Researcher: The target is a KEOPS complex component from Candidatus Methanomethylophilaceae archaeon, possibly one domain of it.
Target sequence: MEHRVSVMGVRGDCPFDRAVEHITSLGGEVILLNPLYVYGENHVLSAVMHAERAFANGTNRSKTFLTETIMYIAGERQAGRALKKMRPGSDSEPRVMVLFDIDDPKLGDLGLERDDSVVEGTPEKAEAMGLDTCGLDVTYDELALELVAMLDIEKV
Starting binder, a 67-residue minibinder: DIKEAIAKFLEKLIKELKKAKKDGDEELVKILKKRGKILLKGYWKLFEFDDEDEEIKKLLEKLFKLL

The two are predicted to dock like this:
């Protein structure tokens, strides 16, 4: 991966714009995601890898790297649909935080606490994401990787 | 480790595809080939210029020969 990436769960009241401004002031970038559509760290990391390759090859669908990454996480080919799907429900609910090129986000300054159980896969998430083994000897984690890869199969 | 997870997933698909071919399960072969093509295309793009990940490249080549 070209970027240094951190994936974590967070809890606490923090407005989206405040979190973005804070992380940007520290020299990094941040995505905040609805955890219902995130199935583990590797799901997010594979999406970042695909987005990096899309930009390197000039096959990106969106103008920004962060939006492209969200499209791969969501498995959505339209930026508007991806952003709508992945938007956190509120600024006070658990959220998945994806950090780029930053060592210490200083979550305490945002009133946030780290809770990585928010990133972990659950049966509820598998259902919401439409993950179905179809009787194959595969895990839901692996199906989340397939969901990300599938975005490149269909024509742009 | 994301690379280890990818390698494990590829190994599972290769094993399942070989078994389905041996068993003559034509419907399962068709399903597994479709899934294999998704991963081959996606992961080949990720690793085609990576000089350090020979294991994943070898798994992708093996998968390709089965499709």
């Amino acid at each position: 991966m070209e970027h240094r990436v951190s994936v974590m769960g967070v809890r606490g009241d923090c407005p989206f714009d405040r979190a973005v401004e804070h992380i940007t002031s520290l020299g990094g970038e941040v995505i905040l995601l609805n955890p219902l559509y995130v199935y583990g760290e590797n799901h997010v990391l594979s999406a970042v890898m695909h987005a990096e390759r899309a930009f390197a090859n000039g096959t990106n669908r969106s103008k920004t790297f962060l939006t492209e990454t969200i499209m791969y996480i969501a498995g959505e080919r339209q930026a508007g649909r991806a952003l709508k799907k992945m938007r956190p429900g509120s600024d006070s609910e658990p959220r998945v935080m994806v950090l780029f090129d930053i060592d210490d986000p200083k979550l305490g300054d945002l009133g946030l606490e780290r809770d990585d159980s928010v990133v972990e896969g659950t049966p509820e998430k598998a259902e919401a994401m439409g993950l179905d083994t179809c009787g194959l000897d595969v895990t839901y984690d692996e199906l989340a990787l397939e969901l990300v890869a599938m975005l490149d199969i269909e024509k742009v | 480790d994301i690379k280890e997870a990818i390698a494990k997933f590829l190994e599972k698909l290769i094993k399942e595809l070989k078994k389905a071919k041996k068993d003559g399960d034509e419907e399962l072969v068709k399903i597994l080939k479709k899934r294999g093509k998704i991963l081959l295309k996606g992961y080949w793009k990720l690793f085609e210029f990576d000089d350090e990940d020979e294991e994943i490249k070898k798994l992708l080549e093996k998968l390709f020969k089965l499709l």
The structures are computed, and so is every judgement of whether a change strengthens, weakens or preserves binding; none of it is measured.

Researcher: The first variant is Lys41Tyr/Lys62Glu. In the starting binder, Lys41 on helix 2 packs against the target's Ile153, while Lys62 on helix 3 has no steady contact with the target. Is Lys41Tyr/Lys62Glu harmful or helpful?

Modeller: Helpful, apparently, by the prediction. Yet Tyr41 has no steady contact with the target, and neither does Glu62, so the contacts don't explain the gain. Both mutations are carried forward into the parent.

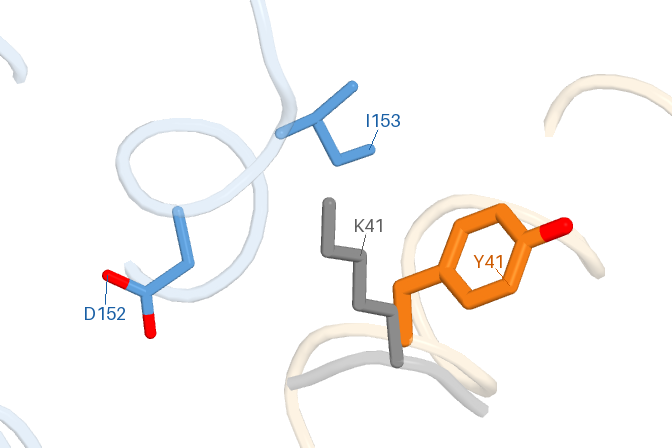
Close-up of Lys41Tyr, with the old side chain in gray, the new one in orange and the target's Asp152 and Ile153 in blue. These views use one predicted model apiece and draw its polar contacts as dashes; the text counts only contacts that most of the models share.

Researcher: Next is Asp1Ser/Leu39Met. Asp1, in the loop before helix 1, only grazes the target's Asn42. Leu39, on helix 2, packs against the target's Glu146. What happens to binding in the Asp1Ser/Leu39Met variant?

Modeller: It likely goes up, according to the model. Ser1 still only grazes Asn42, and Met39 still packs on Glu146. The differences lie elsewhere: the binder's Lys12 side chain now hydrogen-bonds to the backbone of the target's Asp137 and packs on Val138, and Arg35 hydrogen-bonds to the backbone of Asp132. Phe9 loses Leu145, and Ile38 loses Ile153. The new polar contacts may outweigh those losses, but neither mutation can be credited alone. Both join the parent.

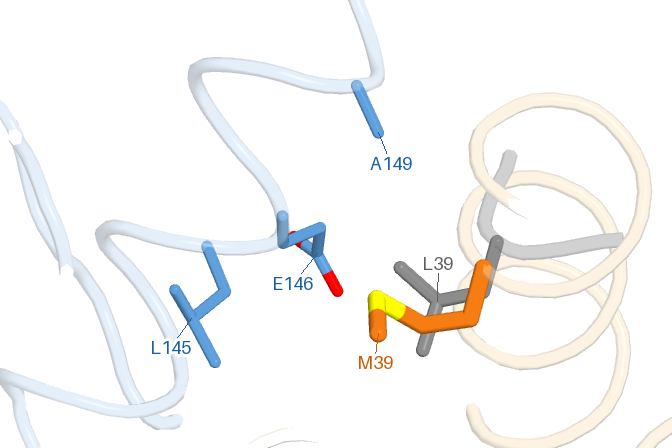
Close-up of Leu39Met beside the target's Leu145, Glu146 and Ala149.

Researcher: Now Leu32Phe/Arg35Lys, both on helix 2. Leu32 lightly touches the target's Leu136. Arg35 packs on Leu136 and Glu146, forms a salt bridge with Glu146, and hydrogen-bonds to the backbone of Asp132. If the Leu32Phe/Arg35Lys variant were made, would it lose grip on the target?

Modeller: No, its grip would tighten, the prediction says. Phe32 now packs firmly on Leu136. Lys35 keeps the salt bridge but gives up Arg35's other contacts. Met39 gains Leu145, while Phe9 loses Val138 and Tyr43 loses its packing on Leu145. A plausible reason is that the larger aromatic ring covers more of Leu136 while the positive charge facing Glu146 is kept. Both mutations enter the parent.

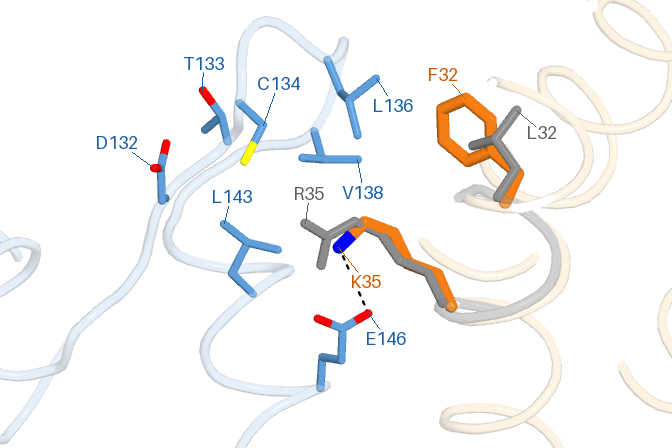
Close-up of Leu32Phe and Arg35Lys beside target residues including Asp132, Leu136 and Glu146.

Researcher: Take Lys35Val/Tyr43Phe. Lys35 holds the salt bridge with the target's Glu146. Tyr43, also on helix 2, packs on His50 and Ala149, and its side chain hydrogen-bonds to the backbone of Leu145. Is Lys35Val/Tyr43Phe harmful or helpful?

Modeller: Harmful, apparently, and the predicted drop is large. The model can't place this variant with confidence, so its new contacts can't be read. Valine has no charge to offer Glu146, and phenylalanine lacks the hydroxyl of tyrosine; either loss could matter. The parent stays as it was.

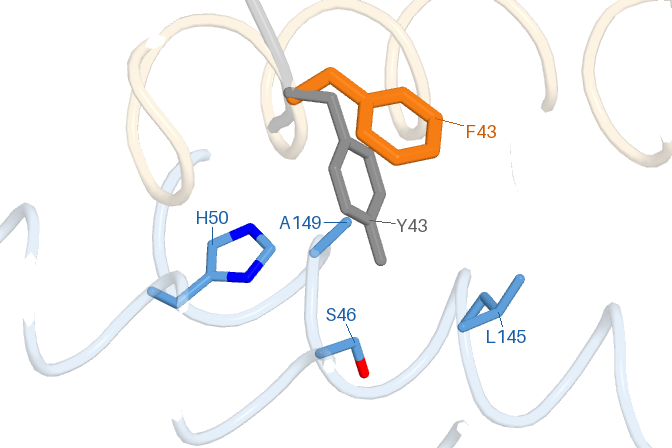
Close-up of Tyr43Phe, the variant laid onto the parent's pose, beside the target's Ser46, His50, Leu145 and Ala149.

Researcher: What about Lys35Gly/Met39Val? Lys35 has that same salt bridge, and Met39, one helical turn along, packs on the target's Leu145 and Glu146. What happens to binding in the Lys35Gly/Met39Val variant?

Modeller: It likely goes down, and by a lot, in the model's judgement. No reliable pose emerges. Glycine removes the charged side chain altogether, and valine is smaller than methionine, so both positions probably offer the target less. The parent is unchanged.

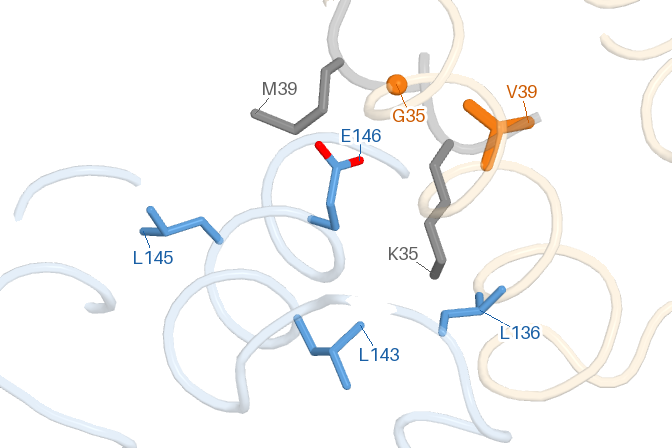
Close-up of Lys35Gly and Met39Val beside the target's Leu136, Leu143, Leu145 and Glu146.

Researcher: Consider Tyr43His/Leu46Ser. Tyr43 makes the contacts already described; Leu46, near the end of helix 2, packs on the target's Met49, His50 and Arg53. If the Tyr43His/Leu46Ser variant were made, would it lose grip on the target?

Modeller: Yes, its grip would loosen, with a large predicted loss. His43 keeps only Ala149, and Ser46 just brushes His50 and Arg53. The binder's Glu48 does gain a salt bridge with Arg53. That gain probably can't replace the surface lost at the two mutated positions. The parent remains in place.

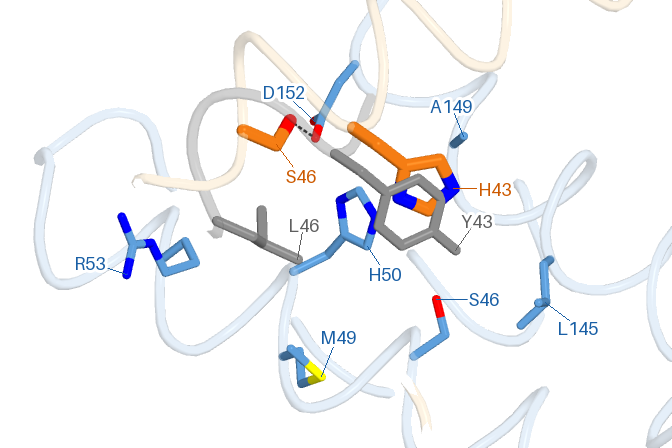
Close-up of Tyr43His and Leu46Ser beside target residues including Met49, His50, Arg53 and Ala149.

Researcher: Then Lys35Val/Leu46Phe. This exchanges the lysine bridged to the target's Glu146 and the leucine resting on Met49, His50 and Arg53. Is Lys35Val/Leu46Phe harmful or helpful?

Modeller: Harmful, apparently, and strongly so in the prediction. The interface isn't modelled confidently, so there is nothing to say about where Phe46 sits. Losing the charge opposite Glu146 is one likely contributor, but the pair doesn't show how much phenylalanine adds to the problem. The parent is kept.

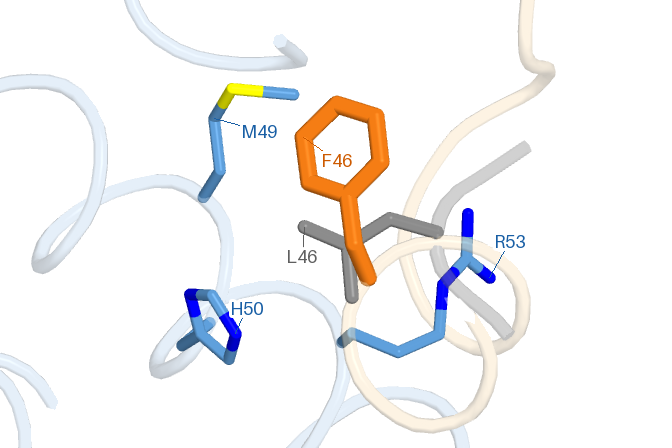
Close-up of Leu46Phe, the variant laid onto the parent's pose, beside the target's Met49, His50 and Arg53.

Researcher: Ser1Gln/Tyr41Trp changes two lightly engaged residues: Ser1 grazes the target's Asn42, and Tyr41 grazes Ile153. What happens to binding in the Ser1Gln/Tyr41Trp variant?

Modeller: It likely goes down, far down by the prediction. The variant has no trustworthy pose. Such slight contacts in the parent don't account for so large a drop, and the result doesn't say which mutation matters. The parent carries on.

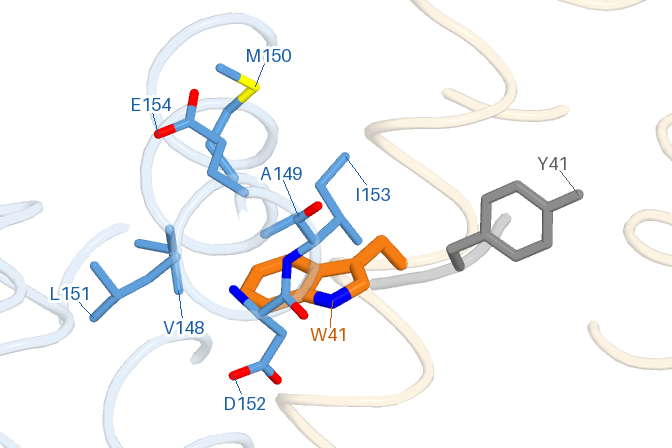
Close-up of Tyr41Trp, the variant laid onto the parent's pose, beside target residues including Ala149, Asp152 and Ile153.

Researcher: Tyr41Trp also appears with Tyr43Lys. Tyr41 still only grazes Ile153, whereas Tyr43 packs on the target's His50 and Ala149 and hydrogen-bonds to the backbone of Leu145. If the Tyr41Trp/Tyr43Lys variant were made, would it lose grip on the target?

Modeller: Yes, its grip would loosen, and the predicted loss is large. The new contacts can't be read with confidence. Lysine lacks the aromatic ring that Tyr43 lays against the target, which may be part of the reason, though Trp41 could contribute too. The parent is retained.

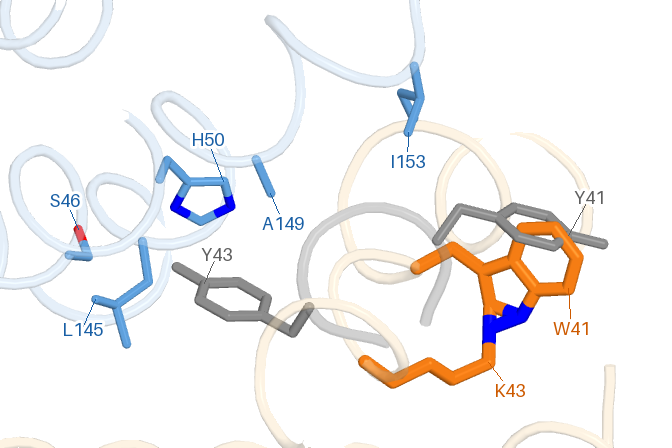
Close-up of Tyr41Trp and Tyr43Lys, the variant laid onto the parent's pose, beside target residues including His50, Leu145, Ala149 and Ile153.

Researcher: Ala5His/Gly42Ile is next. Ala5, on helix 1, lightly touches the target's Asn42 and Leu145. Gly42, on helix 2, uses its backbone to hydrogen-bond with His50. Is Ala5His/Gly42Ile harmful or helpful?

Modeller: Harmful, apparently, with a large predicted drop. The model settles on no dependable arrangement. Both mutations put a much bulkier side chain where a very small residue sat, so crowding is a reasonable suspicion at either position. Neither joins the parent.

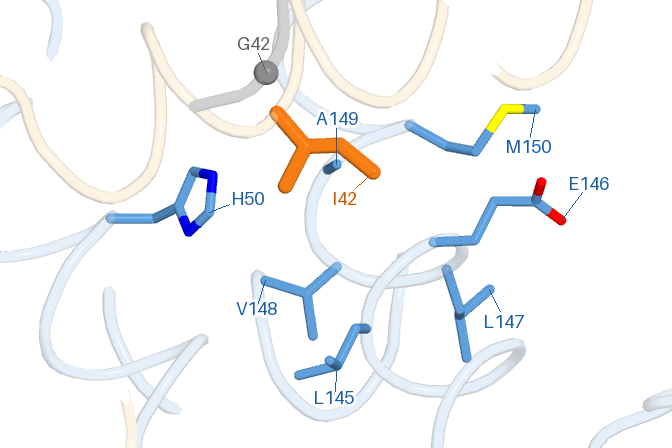
Close-up of Gly42Ile, the variant laid onto the parent's pose, beside target residues including His50, Glu146 and Ala149.

Researcher: Ile2Gly/Lys12Tyr alters helix 1. Ile2 packs on the target's Asn42, Leu45, Ser46 and Met49, with a backbone hydrogen bond to Asn42. Lys12 packs on Val138 and Glu142, forms a salt bridge with Glu142, and hydrogen-bonds to the backbone of Asp137. What happens to binding in the Ile2Gly/Lys12Tyr variant?

Modeller: It likely goes down, and the computed fall is steep. No confident interface remains to inspect. Glycine takes away the nonpolar side chain at position 2, and tyrosine takes away the positive charge facing Glu142; both losses probably hurt, in unknown proportion. The parent stands.

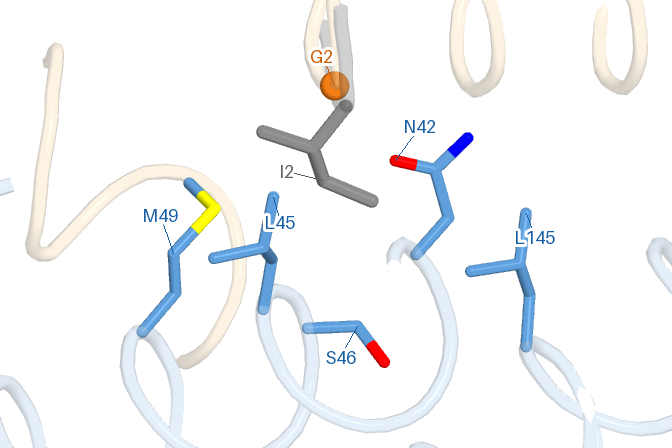
Close-up of Ile2Gly, the variant laid onto the parent's pose, beside target residues including Asn42, Leu45, Ser46 and Met49.

Researcher: Now Phe9Tyr/Leu46Glu. Phe9, on helix 1, packs on the target's Glu142; Leu46 packs on Met49, His50 and Arg53. If the Phe9Tyr/Leu46Glu variant were made, would it lose grip on the target?

Modeller: No, its grip stays about the same, as far as the prediction can tell. Tyr9 packs on Val138, Glu142 and Glu146 and hydrogen-bonds to Glu146. Glu46 leaves His50 but keeps Met49 and Arg53, adding a salt bridge with Arg53. Opposite charges there may make up for the lost leucine surface. With no predicted gain, the parent isn't replaced.

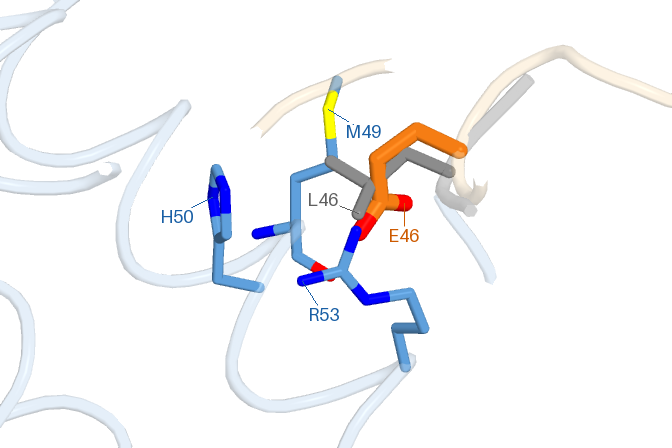
Close-up of Leu46Glu beside the target's Met49, His50 and Arg53.

Researcher: Lys12Asp/Gly42Met pairs the lysine bridged to the target's Glu142 with the glycine whose backbone hydrogen-bonds to His50. Is Lys12Asp/Gly42Met harmful or helpful?

Modeller: Harmful, apparently, and severely so by prediction. There is no confident pose to compare. Aspartate reverses the charge beside the target's Glu142 and Asp137, so repulsion is likely, but bulk at position 42 may also count. The parent is untouched.

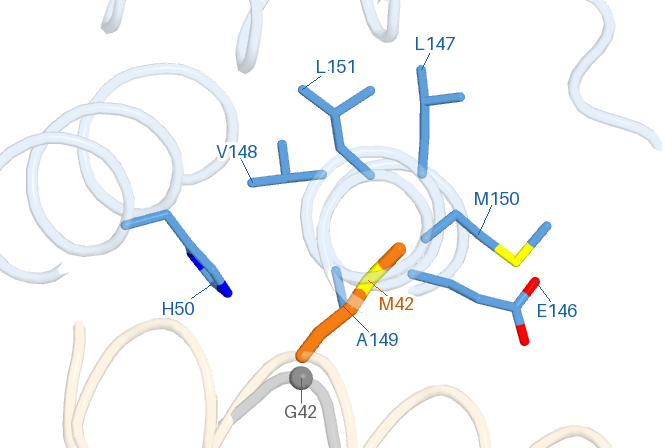
Close-up of Gly42Met from the Lys12Asp/Gly42Met variant, laid onto the parent's pose, beside target residues including His50, Glu146 and Ala149.

Researcher: Lys12Val/Gly42Met keeps the methionine but puts an uncharged residue at position 12, where Lys12 pairs with Glu142 and reaches the backbone of Asp137. What happens to binding in the Lys12Val/Gly42Met variant?

Modeller: It likely goes down, and the predicted loss is large. This variant can't be placed reliably either. Valine avoids aspartate's repulsion but still can't form the salt bridge. Since Gly42Met is present both times, the two variants don't separate the positions. The parent holds.

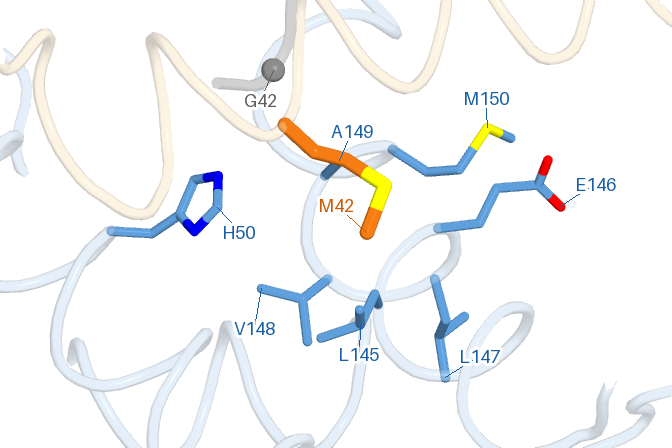
Close-up of Gly42Met from the Lys12Val/Gly42Met variant, laid onto the parent's pose, beside target residues including His50, Leu145 and Ala149.

Researcher: In Tyr43His/Leu46Asn, histidine replaces the tyrosine that touches the target's His50, Ala149 and the Leu145 backbone, and asparagine replaces the leucine on Met49, His50 and Arg53. If the Tyr43His/Leu46Asn variant were made, would it lose grip on the target?

Modeller: Yes, its grip would loosen, by a large predicted margin. Surprisingly, His43 keeps all of Tyr43's listed contacts. Asn46 packs on His50 and Arg53 and hydrogen-bonds to Asp152, but loses Met49. Less nonpolar surface may be involved, though these contacts don't fully explain so big a drop. The parent is preserved.

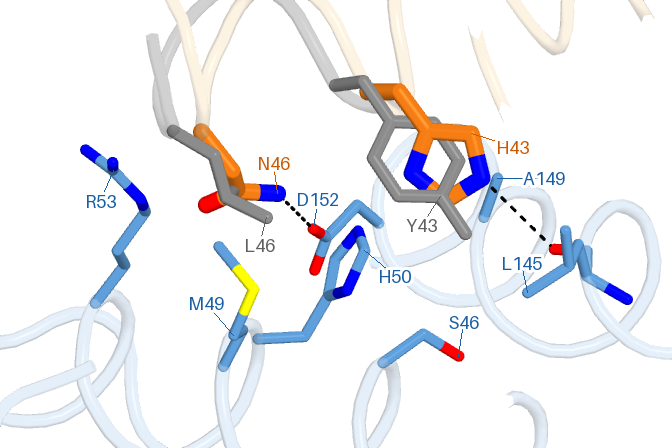
Close-up of Tyr43His and Leu46Asn beside target residues including Met49, His50, Arg53 and Asp152.

Researcher: Ile6Val/Lys12Asp changes two helix 1 residues: Ile6, which lightly touches the target's Leu145, and Lys12, with its salt bridge to Glu142. Is Ile6Val/Lys12Asp harmful or helpful?

Modeller: Harmful, apparently, with another large predicted fall. The pose is too uncertain to read. Ile6Val is a small change at a light contact, so the reversed charge at position 12 is the likelier cause, though that isn't isolated. The parent is still the one to keep.

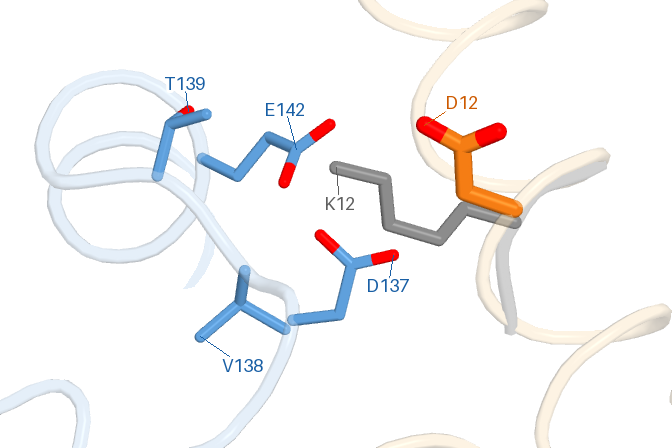
Close-up of Lys12Asp, the variant laid onto the parent's pose, beside the target's Asp137, Val138, Thr139 and Glu142.

Researcher: Which design is best overall?

Modeller: The one carrying Asp1Ser, Leu32Phe, Arg35Lys, Leu39Met, Lys41Tyr and Lys62Glu. It is predicted to bind far better than the starting binder, with a confidently modelled interface.
Final binder: SIKEAIAKFLEKLIKELKKAKKDGDEELVKIFKKKGKIMLYGYWKLFEFDDEDEEIKKLLEELFKLL

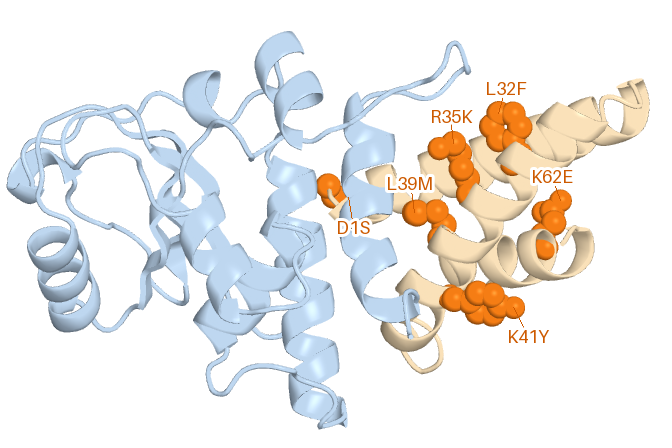
The whole final complex, with the target in pale blue, the binder in pale orange and the side chains that differ from the start as orange spheres.

Researcher: So what does this target want from a binder?

Modeller: The predictions favor two helices that combine nonpolar contacts with well-placed positive charge. On helix 1, Ile2 supplies nonpolar surface for the target's Asn42, Leu45, Ser46 and Met49. Position 9 suits an aromatic residue; tyrosine appears tolerable. Position 12 favors lysine, facing Glu142 and Asp137: tyrosine, valine and aspartate all appear in poorly predicted variants.

On helix 2, Phe32 covers Leu136, and position 35 favors a positive charge opposite Glu146. Ile38 offers nonpolar surface to Ala149, Met150 and Ile153, though it is never varied. Methionine serves well at 39, and tyrosine at 43 outranks every variant with phenylalanine, histidine or lysine. Position 46 is subtler: leucine works, and glutamate, paired with Arg53, seems to hold its own, whereas serine, asparagine and phenylalanine come only in losing pairs.

What to avoid, then, is losing or reversing the positive charges at 12 and 35, adding bulk at Gly42, and probably placing tryptophan at 41. Because every variant changes two residues, these are leanings, not proof about any single position.